Substitutions in a minibinder against 16S rRNA aminocarboxypropyltransferase

The target is 16S rRNA aminocarboxypropyltransferase from Nitrososphaerota, or possibly one domain of it. Its site is built from helices and loops, and mixes aromatic and aliphatic side chains with charged ones. All the structures and outcomes here are computed predictions, and none has been tested experimentally.

Target sequence: MSESSAIPLELAVLMYRQDDPNKCTASRLVKFKMAKEVRRVPITFLVLNPFAEKMVTPNDMKKFRGICAIDCSWKLATQVINTSKKFFNNRKLPALLAGNPTNYAKLGMLSTVEAISAALYILNYKEMAREILNKFKWGHTFMDLNSEILEDYSHALGQDEIITIEKDYFPHIFNS

Starting binder, 63 residues: MTTKELKEKLLELGIESFHKEHGQSPDSENIEGLKSIIMRRIKKAAEKEFPEEWAEVEKEEKQ

Predicted starting complex, target first:
């Protein structure tokens, strides 16, 4: 059981190089050799896209060889990412609180490493999710904020249960 | 101190403790998500440690 046959997920980032790469969490993941920089999204990868209709759920486990995040300035990215037809296997994350210092405690304003960590956690690669955050001084803040809700998401049977969990944790935000 | 005032004080202290632990400003009154997380943790702890007393607090708030 400790030798689970789960295939390790490959991590990829599609980066725009408009900003200082030393401050970008995606660039740091590449520098630490935890993710590979790519020029286009691999067709066998789950793509983290905040405009997707489908959420990451545990049902996505073992369907994909990896996770690809897109890291660019938010204003530029919204125009490109809104055309989700350019990517295969789009998924959005459910509601989570940012731990990064820029967006501390804000809903849905995750850095690239936080987004990848959340996807890994929900797909039951929980040790890997924690390990990539350990490269960041503030990485523990993301888990300290979200550990309970991520655990609940990781046991959800599908998107309807994810939505129920969101409403339970954040009722004033997700009124029905 | 009323039960509502007790809950507000516990929430305030919990948020300040969290900000201090994570090196952030304690003045984020508009962080609704964080408030929900901290109150959820306070509720779980109170239900476990003081179930009868907390049940009275919950009844008063619902009225």
């Amino acid at each position: 059981m400790s030798e689970s046959s789960a295939i390790p997920l490959e991590l990829a980032v599609l980066m725009y190089r408009q900003d200082d790469p030393n401050k970008c969490t995606a660039s740091r993941l590449v520098k630490f050799k935890m993710a590979k920089e790519v020029r286009r999204v691999p067709i066998t990868f789950l793509v983290l896209n905040p405009f997707a209709e489908k959420m990451v759920t545990p049902n996505d486990m073992k369907k994909f060889r990896g996770i690809c995040a897109i890291d660019c300035s938010w204003k530029l990215a919204t125009q490109v990412i809104n055309t989700s037809k350019k990517f295969f296997n789009n998924r959005k994350l459910p509601a989570l609180l940012a731990g990064n210092p820029t967006n501390y405690a804000k809903l849905g304003m995750l850095s690239t490493v936080e987004a990848i960590s959340a996807a890994l956690y929900i797909l039951n690669y929980k040790e890997m999710a924690r390990e990539i955050l350990n490269k960041f001084k503030w990485g523990h803040t993301f888990m300290d904020l979200n550990s309970e809700i991520l655990e609940d998401y990781s046991h959800a049977l599908g998107q309807d249960e994810i939505i129920t969990i969101e409403k339970d944790y954040f009722p004033h935000i997700f009124n029905s | 101190m009323t039960t509502k005032e007790l809950k507000e004080k516990l929430l305030e202290l919990g948020i300040e403790s969290f900000h201090k632990e994570h090196g952030q400003s304690p003045d984020s009154e508009n962080i609704e998500g964080l408030k929900s997380i901290i109150m959820r943790r306070i509720k779980k702890a109170a239900e476990k440690e003081f179930p009868e007393e907390w049940a009275e607090v919950e009844k008063e708030e619902k009225q």

In the starting model, the binder's first helix sets F18, H19 and H22 against target Y104 and the stretch from H140 to L145. The following loop adds Q24, and the second helix brings I37, R40 and R41 to target D144, E148 and D168 to F170. Each mutant is made from the current lead, the best design so far, and compared with it. Substitutions are always in the binder.

The first mutant, H22→R + L34→Y + R40→A, has a strongly negative predicted effect. Binder H22 had hydrogen bonds to target H140, T141 and D144, binder R40 had a salt bridge to target D168, and L34, on the second helix, only grazed the target. The mutant cannot be placed reliably, so the loss of those polar contacts is only a plausible cause.

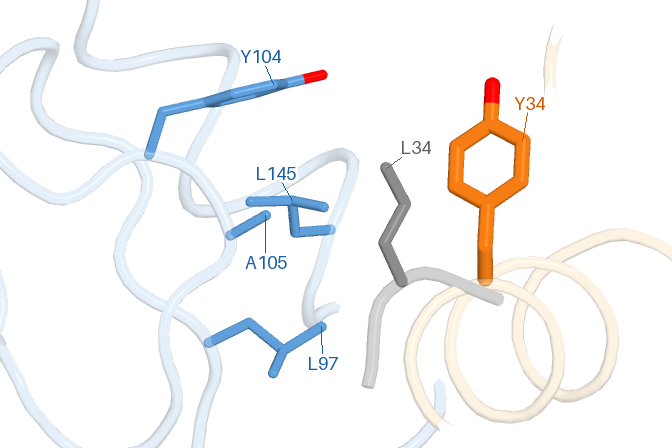
L34→Y overlaid on the earlier pose near target L97, Y104, A105 and L145, with the old side chain gray, the new one orange and target residues blue. These views use one predicted model apiece and draw its polar contacts as dashes; the description keeps to bonds found in a majority of the models.

For Q24→M, in the loop, the predicted effect is positive. Both side chains lie against target Y104, so the partner is unchanged, but a flexible, nonpolar methionine probably suits the aromatic ring better than an amide does. This mutant becomes the current lead.

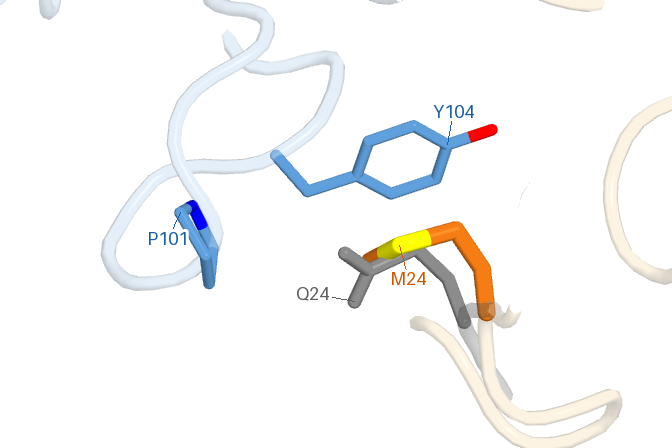
Q24→M beside target P101 and Y104.

N30→V, also in the loop, comes out negative in the prediction. The asparagine brushed target A105 and K106, whereas valine finds no steady partner. Binder L34 gains contact with target Y104 while binder S28 loses it, suggesting that the branched side chain shifts the loop. N30 stays.

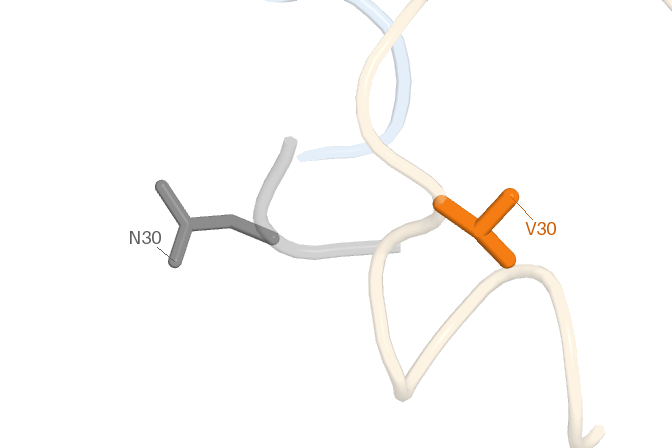
N30→V, with the earlier binder overlaid on the new pose.

With L34→F, the predicted effect is neutral. Leucine only skimmed target L97, Y104, A105 and L145, and the larger ring settles against A105 and L145. Binder M24 also reaches target P101 and binder P26 meets target Y104 and A105, while binder S28 leaves Y104. The added packing brings no clear gain, and the current lead is unchanged.

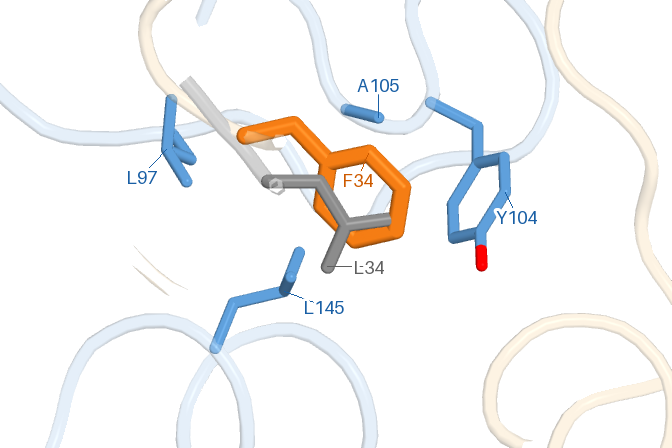
L34→F among target L97, Y104, A105 and L145.

H19→D + E21→R + L34→F gives a positive predicted effect. On the first helix, D19 hydrogen bonds to target Y104 as the histidine did, though without its packing, and R21 replaces a negative charge that sat close to target D144. F34 again rests on target A105 and L145. In the binder loop, M24 gains target P101, P26 takes over from S28 against target Y104, and D27 forms a salt bridge with target K106.

Since L34→F alone was neutral, the gain seems to need at least one of the other substitutions. Relief of charge repulsion is a reasonable guess, though R21 itself hardly touches target D144. All three substitutions join M24 in the current lead.

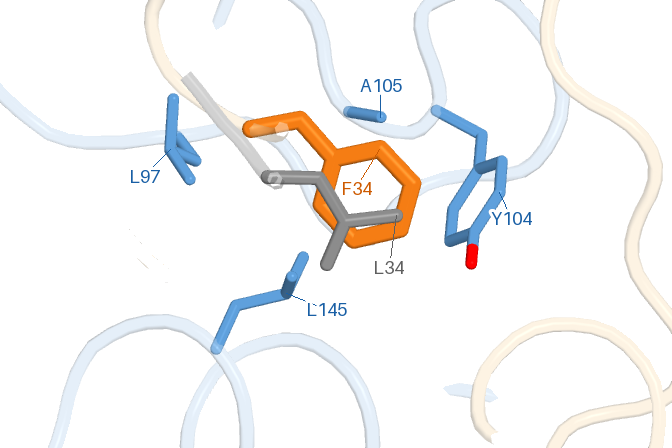
L34→F within the triple mutant, with target L97, Y104, A105 and L145.

The predicted effect of P26→M is negative. Methionine lies against target Y104 just as proline did, so the contacts do not explain the drop. Proline restricts the backbone and may help hold this loop in shape, and it is retained.

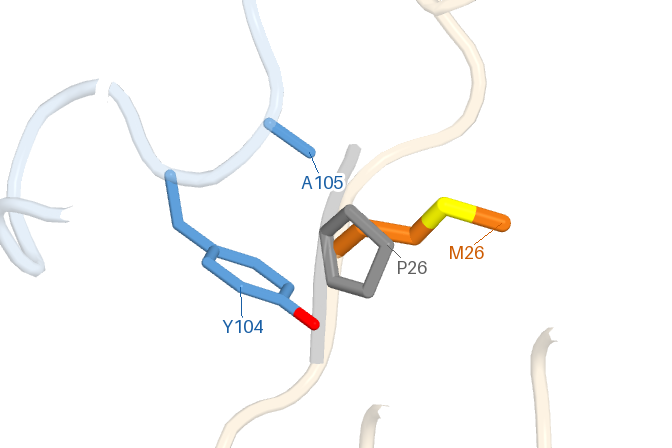
P26→M next to target Y104 and A105.

S25→I + G33→A + F34→R is strongly negative in the prediction, and no dependable pose emerges. Binder S25, in the loop, and G33, on the second helix, made only glancing contacts, while F34 lay on target A105 and L145. A charge on that nonpolar patch would be costly, but the other two substitutions may contribute. None is kept.

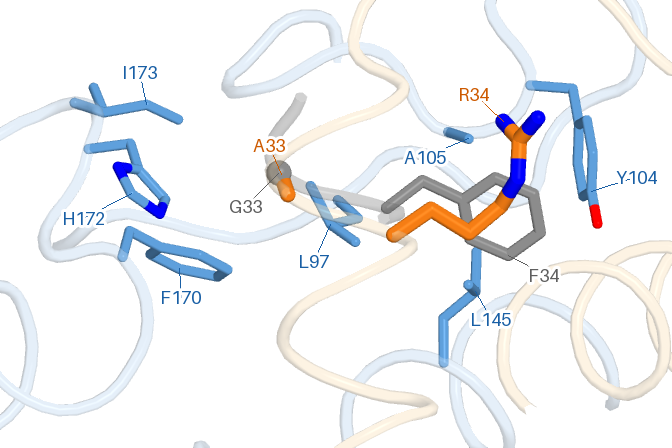
F34→R and G33→A with target L97, A105, L145, F170 and I173.

For I37→Y + R40→K + R41→T, all on the second helix, the predicted effect is strongly negative. Y37 keeps the isoleucine's contacts with target L97, Y169 and F170, and adds packing and backbone hydrogen bonds around target L145 and I149. K40 preserves the salt bridge to target D168, and binder K44 gains one to target D152. However, T41 merely rests on target E148, giving up the arginine's salt bridges to D144 and E148 and its hydrogen bond to the D144 backbone, and binder H22 stops packing against target H140. These losses may outweigh the new contacts, and the current lead stands.

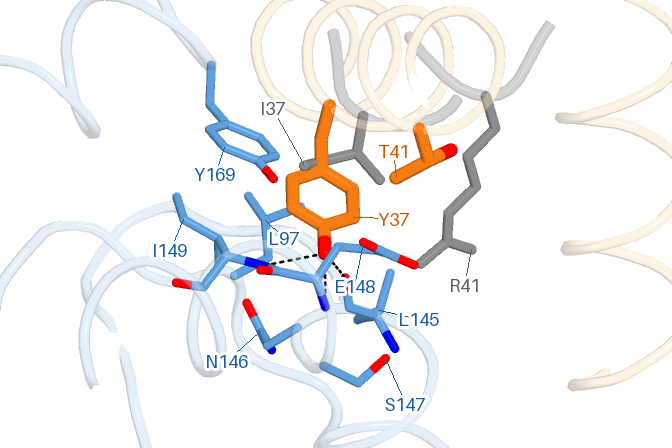
I37→Y and R41→T with target L97, L145, E148, I149 and Y169.

F18→L, on the first helix, has a large negative predicted effect. Phenylalanine lay against target Y104, D144 and L145, whereas leucine barely reaches the first two. Binder D19 loses its hydrogen bond to target Y104, and binder H22 trades target H140 for Y104. A new salt bridge from binder R21 to target D144 does not compensate. The ring, which stays, appears both to fill this space and to keep its neighbours in position.

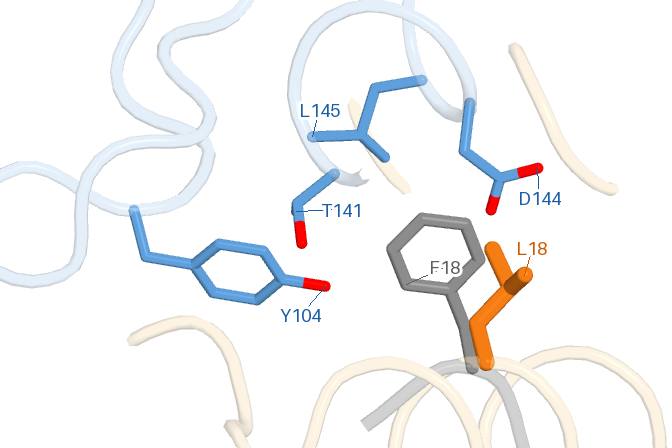
F18→L among target Y104, T141, D144 and L145.

D19→P also gives a strongly negative prediction and is dropped. The aspartate hydrogen bonded to target Y104, and the mutant has no reliable pose. Proline's side chain cannot make that bond, and the lack of a backbone amide hydrogen may also disturb the first helix.

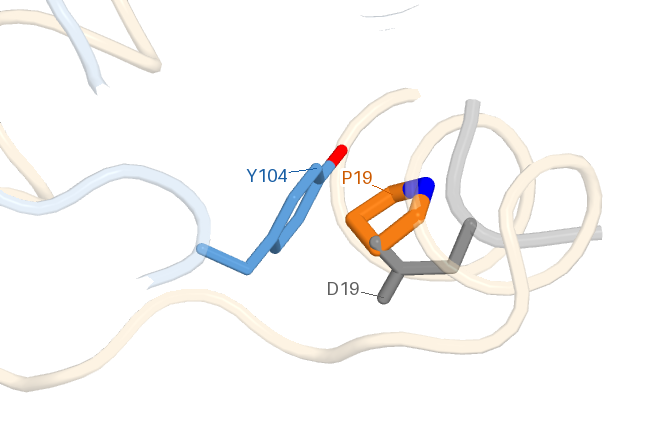
D19→P beside target Y104.

With D27→Y + N30→H + S36→T, the predicted effect is strongly negative, and the binder's placement is uncertain. Tyrosine cannot reproduce the salt bridge from binder D27 to target K106. Binder N30 lay lightly against the same target loop, and S36, on the second helix, skimmed target Y169 to H172. A disturbed binder loop would fit the earlier N30→V result, but the causes cannot be separated. The current lead is kept.

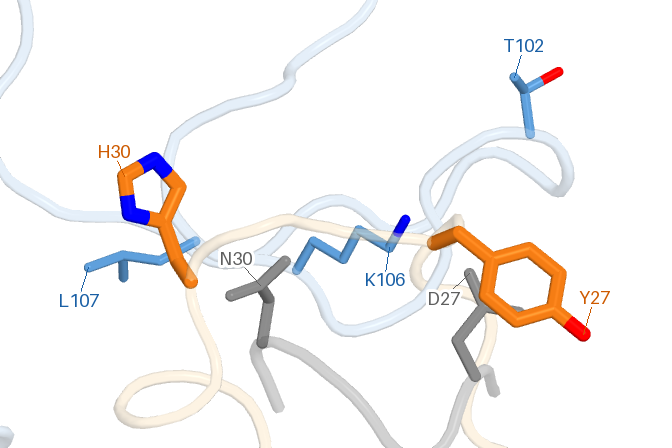
D27→Y and N30→H overlaid on the earlier pose, near target T102, K106 and L107.

The prediction for F18→V + H22→K + F34→Y is strongly negative, with no trustworthy pose. This mutant removes the ring that lay on target Y104, replaces the histidine bonded to target H140, T141 and D144, and adds a hydroxyl to the ring that met target A105 and L145. Given F18→L, the still smaller valine is a likely contributor. Nothing is carried forward.

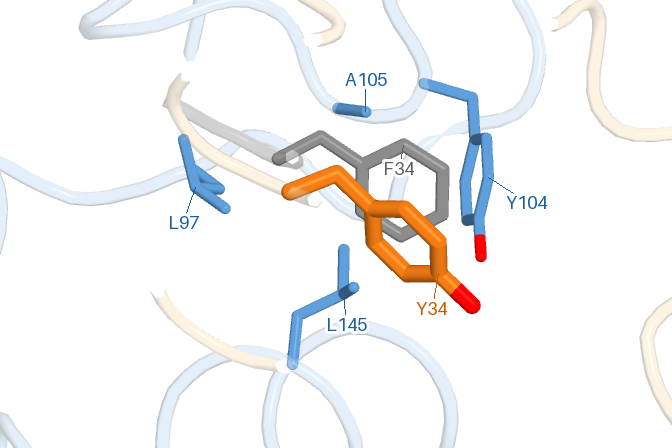
F34→Y with target L97, Y104, A105 and L145.

P26→F + F34→W + R41→K has a large negative predicted effect and is set aside. No convincing pose shows what replaces the old contacts. Losing the proline against target Y104 may loosen the loop, tryptophan may crowd target A105 and L145, and lysine may not span target D144 and E148 as arginine's broad guanidinium group does.

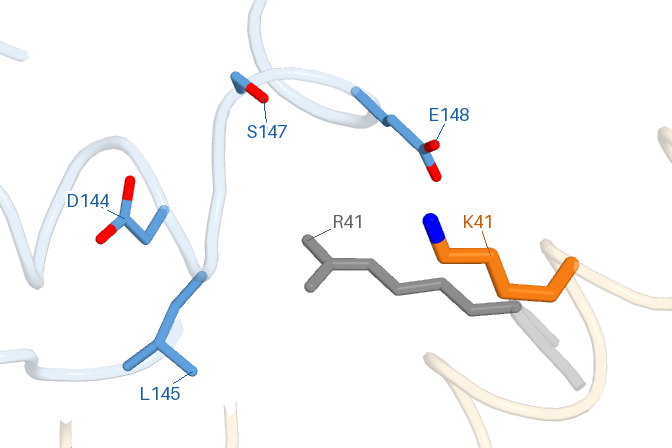
R41→K near target D144, L145, S147 and E148.

For H22→N + M24→I + E29→D, the predicted effect is again strongly negative, and the complex is poorly defined. Asparagine may be too short for the histidine's hydrogen bonds, and branched isoleucine may not lie across target P101 and Y104 as methionine does. Binder E29, in the loop, only grazed target K106. No single substitution can be blamed, and the current lead holds.

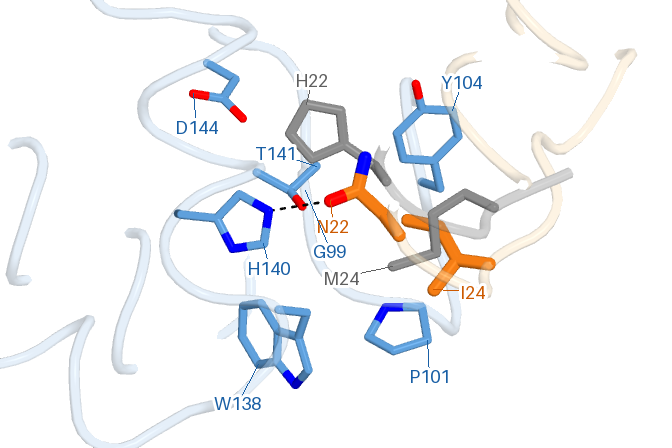
H22→N and M24→I with target P101, Y104, H140, T141 and D144.

E32→R, on the second helix, is strongly negative in the prediction and is not kept. The glutamate has no steady target contact, yet the mutant cannot be placed with confidence, so the contacts offer no explanation.

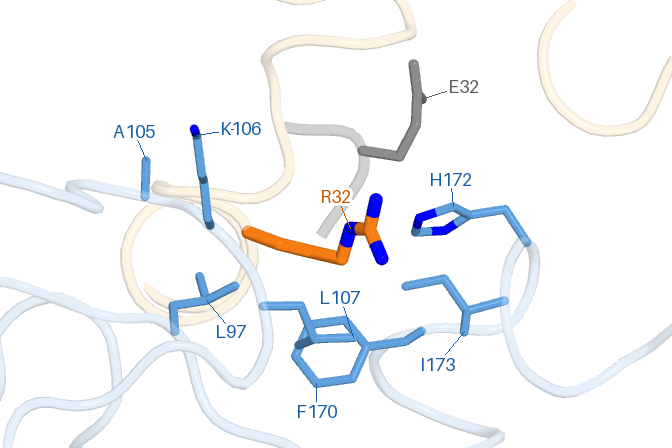
E32→R overlaid on the earlier pose, with target L97, K106, F170 and H172.

E32→K likewise has a large negative predicted effect and no reliable pose. With both basic residues faring badly, charge reversal is a possible cause, perhaps through repulsion from target K106 or a less stable start to the binder helix. E32 remains.

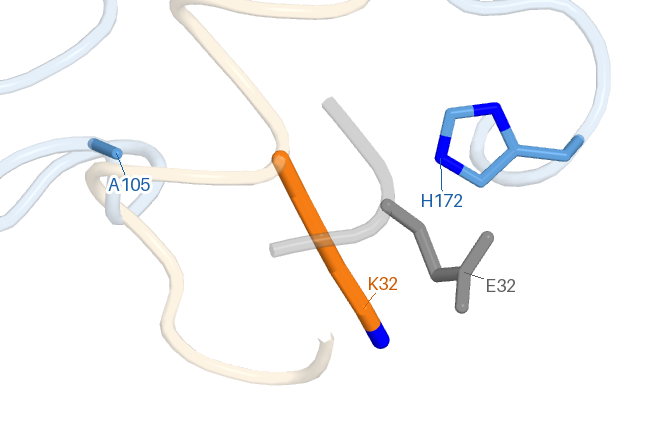
E32→K overlaid on the earlier pose, near target A105 and H172.

The predicted effect of M24→I + I37→F + R40→N is strongly negative, leaving the pose unresolved and the current lead in place. Binder M24 covered target P101 and Y104, I37 fitted against target L97, Y169 and F170, and R40 paired with target D168. Asparagine cannot form that salt bridge, and the two new nonpolar side chains may be poorly shaped for their sites.

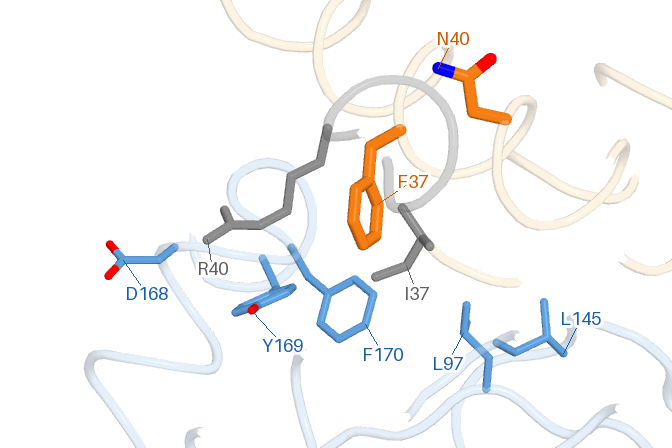
I37→F and R40→N with target L97, L145, D168, Y169 and F170.

E32→L + G33→E + I37→M gives a strongly negative predicted effect, with no dependable pose. Binder G33 sat close to target L97, F170 and I173, where a glutamate would bring bulk and charge to a nonpolar surface. Losing E32 or the packing of I37 could matter as much.

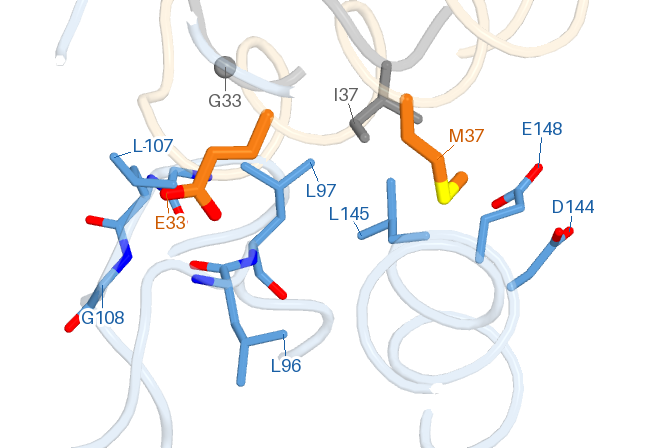
I37→M and G33→E overlaid on the earlier pose, with target L97, K106, L107, L145 and E148.

The best design overall is therefore the one carrying H19→D + E21→R + Q24→M + L34→F. It ranks far above the start in the predictions, and its interface is modelled with confidence.

Its sequence: MTTKELKEKLLELGIESFDKRHGMSPDSENIEGFKSIIMRRIKKAAEKEFPEEWAEVEKEEKQ

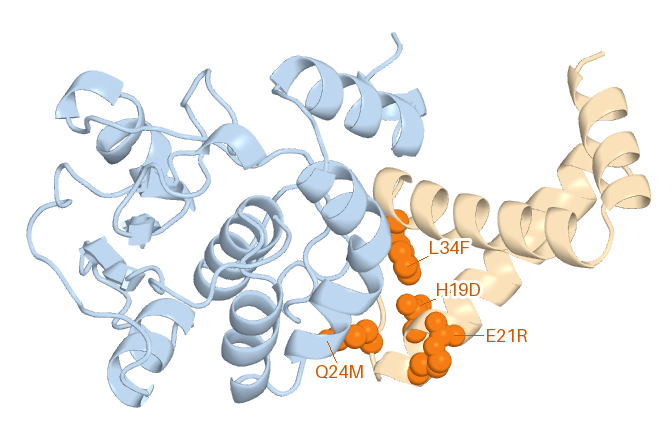
The whole final complex, with the target pale blue, the binder pale orange and the side chains that differ from the start as orange spheres.

The predictions favor a binder that surrounds target Y104, with an aromatic ring at binder position 18, methionine at 24, proline at 26 and a hydrogen bonding side chain at 19. Single substitutions support each of these, although proline is a blunt test of position 19. Nonpolar packing continues with binder I37 on target L97, Y169 and F170, and F34 on target A105 and L145, though leucine at 34 does about as well in the direct comparison.

For the polar contacts, the favored design has H22 bonded to target H140, T141 and D144, R41 paired with target D144 and E148, R40 with target D168, and D27 with target K106. It also has no acidic side chain at binder position 21. These preferences come from combined substitutions and are less certain individually.

The predictions argue against shrinking binder F18, putting proline at 19, replacing P26 or N30, or placing a positive charge at 32. More tentatively, they disfavor charged side chains at 33 and 34 and aromatic ones at 37. Extra contacts alone do not ensure a better predicted design, particularly when existing salt bridges are lost along the way.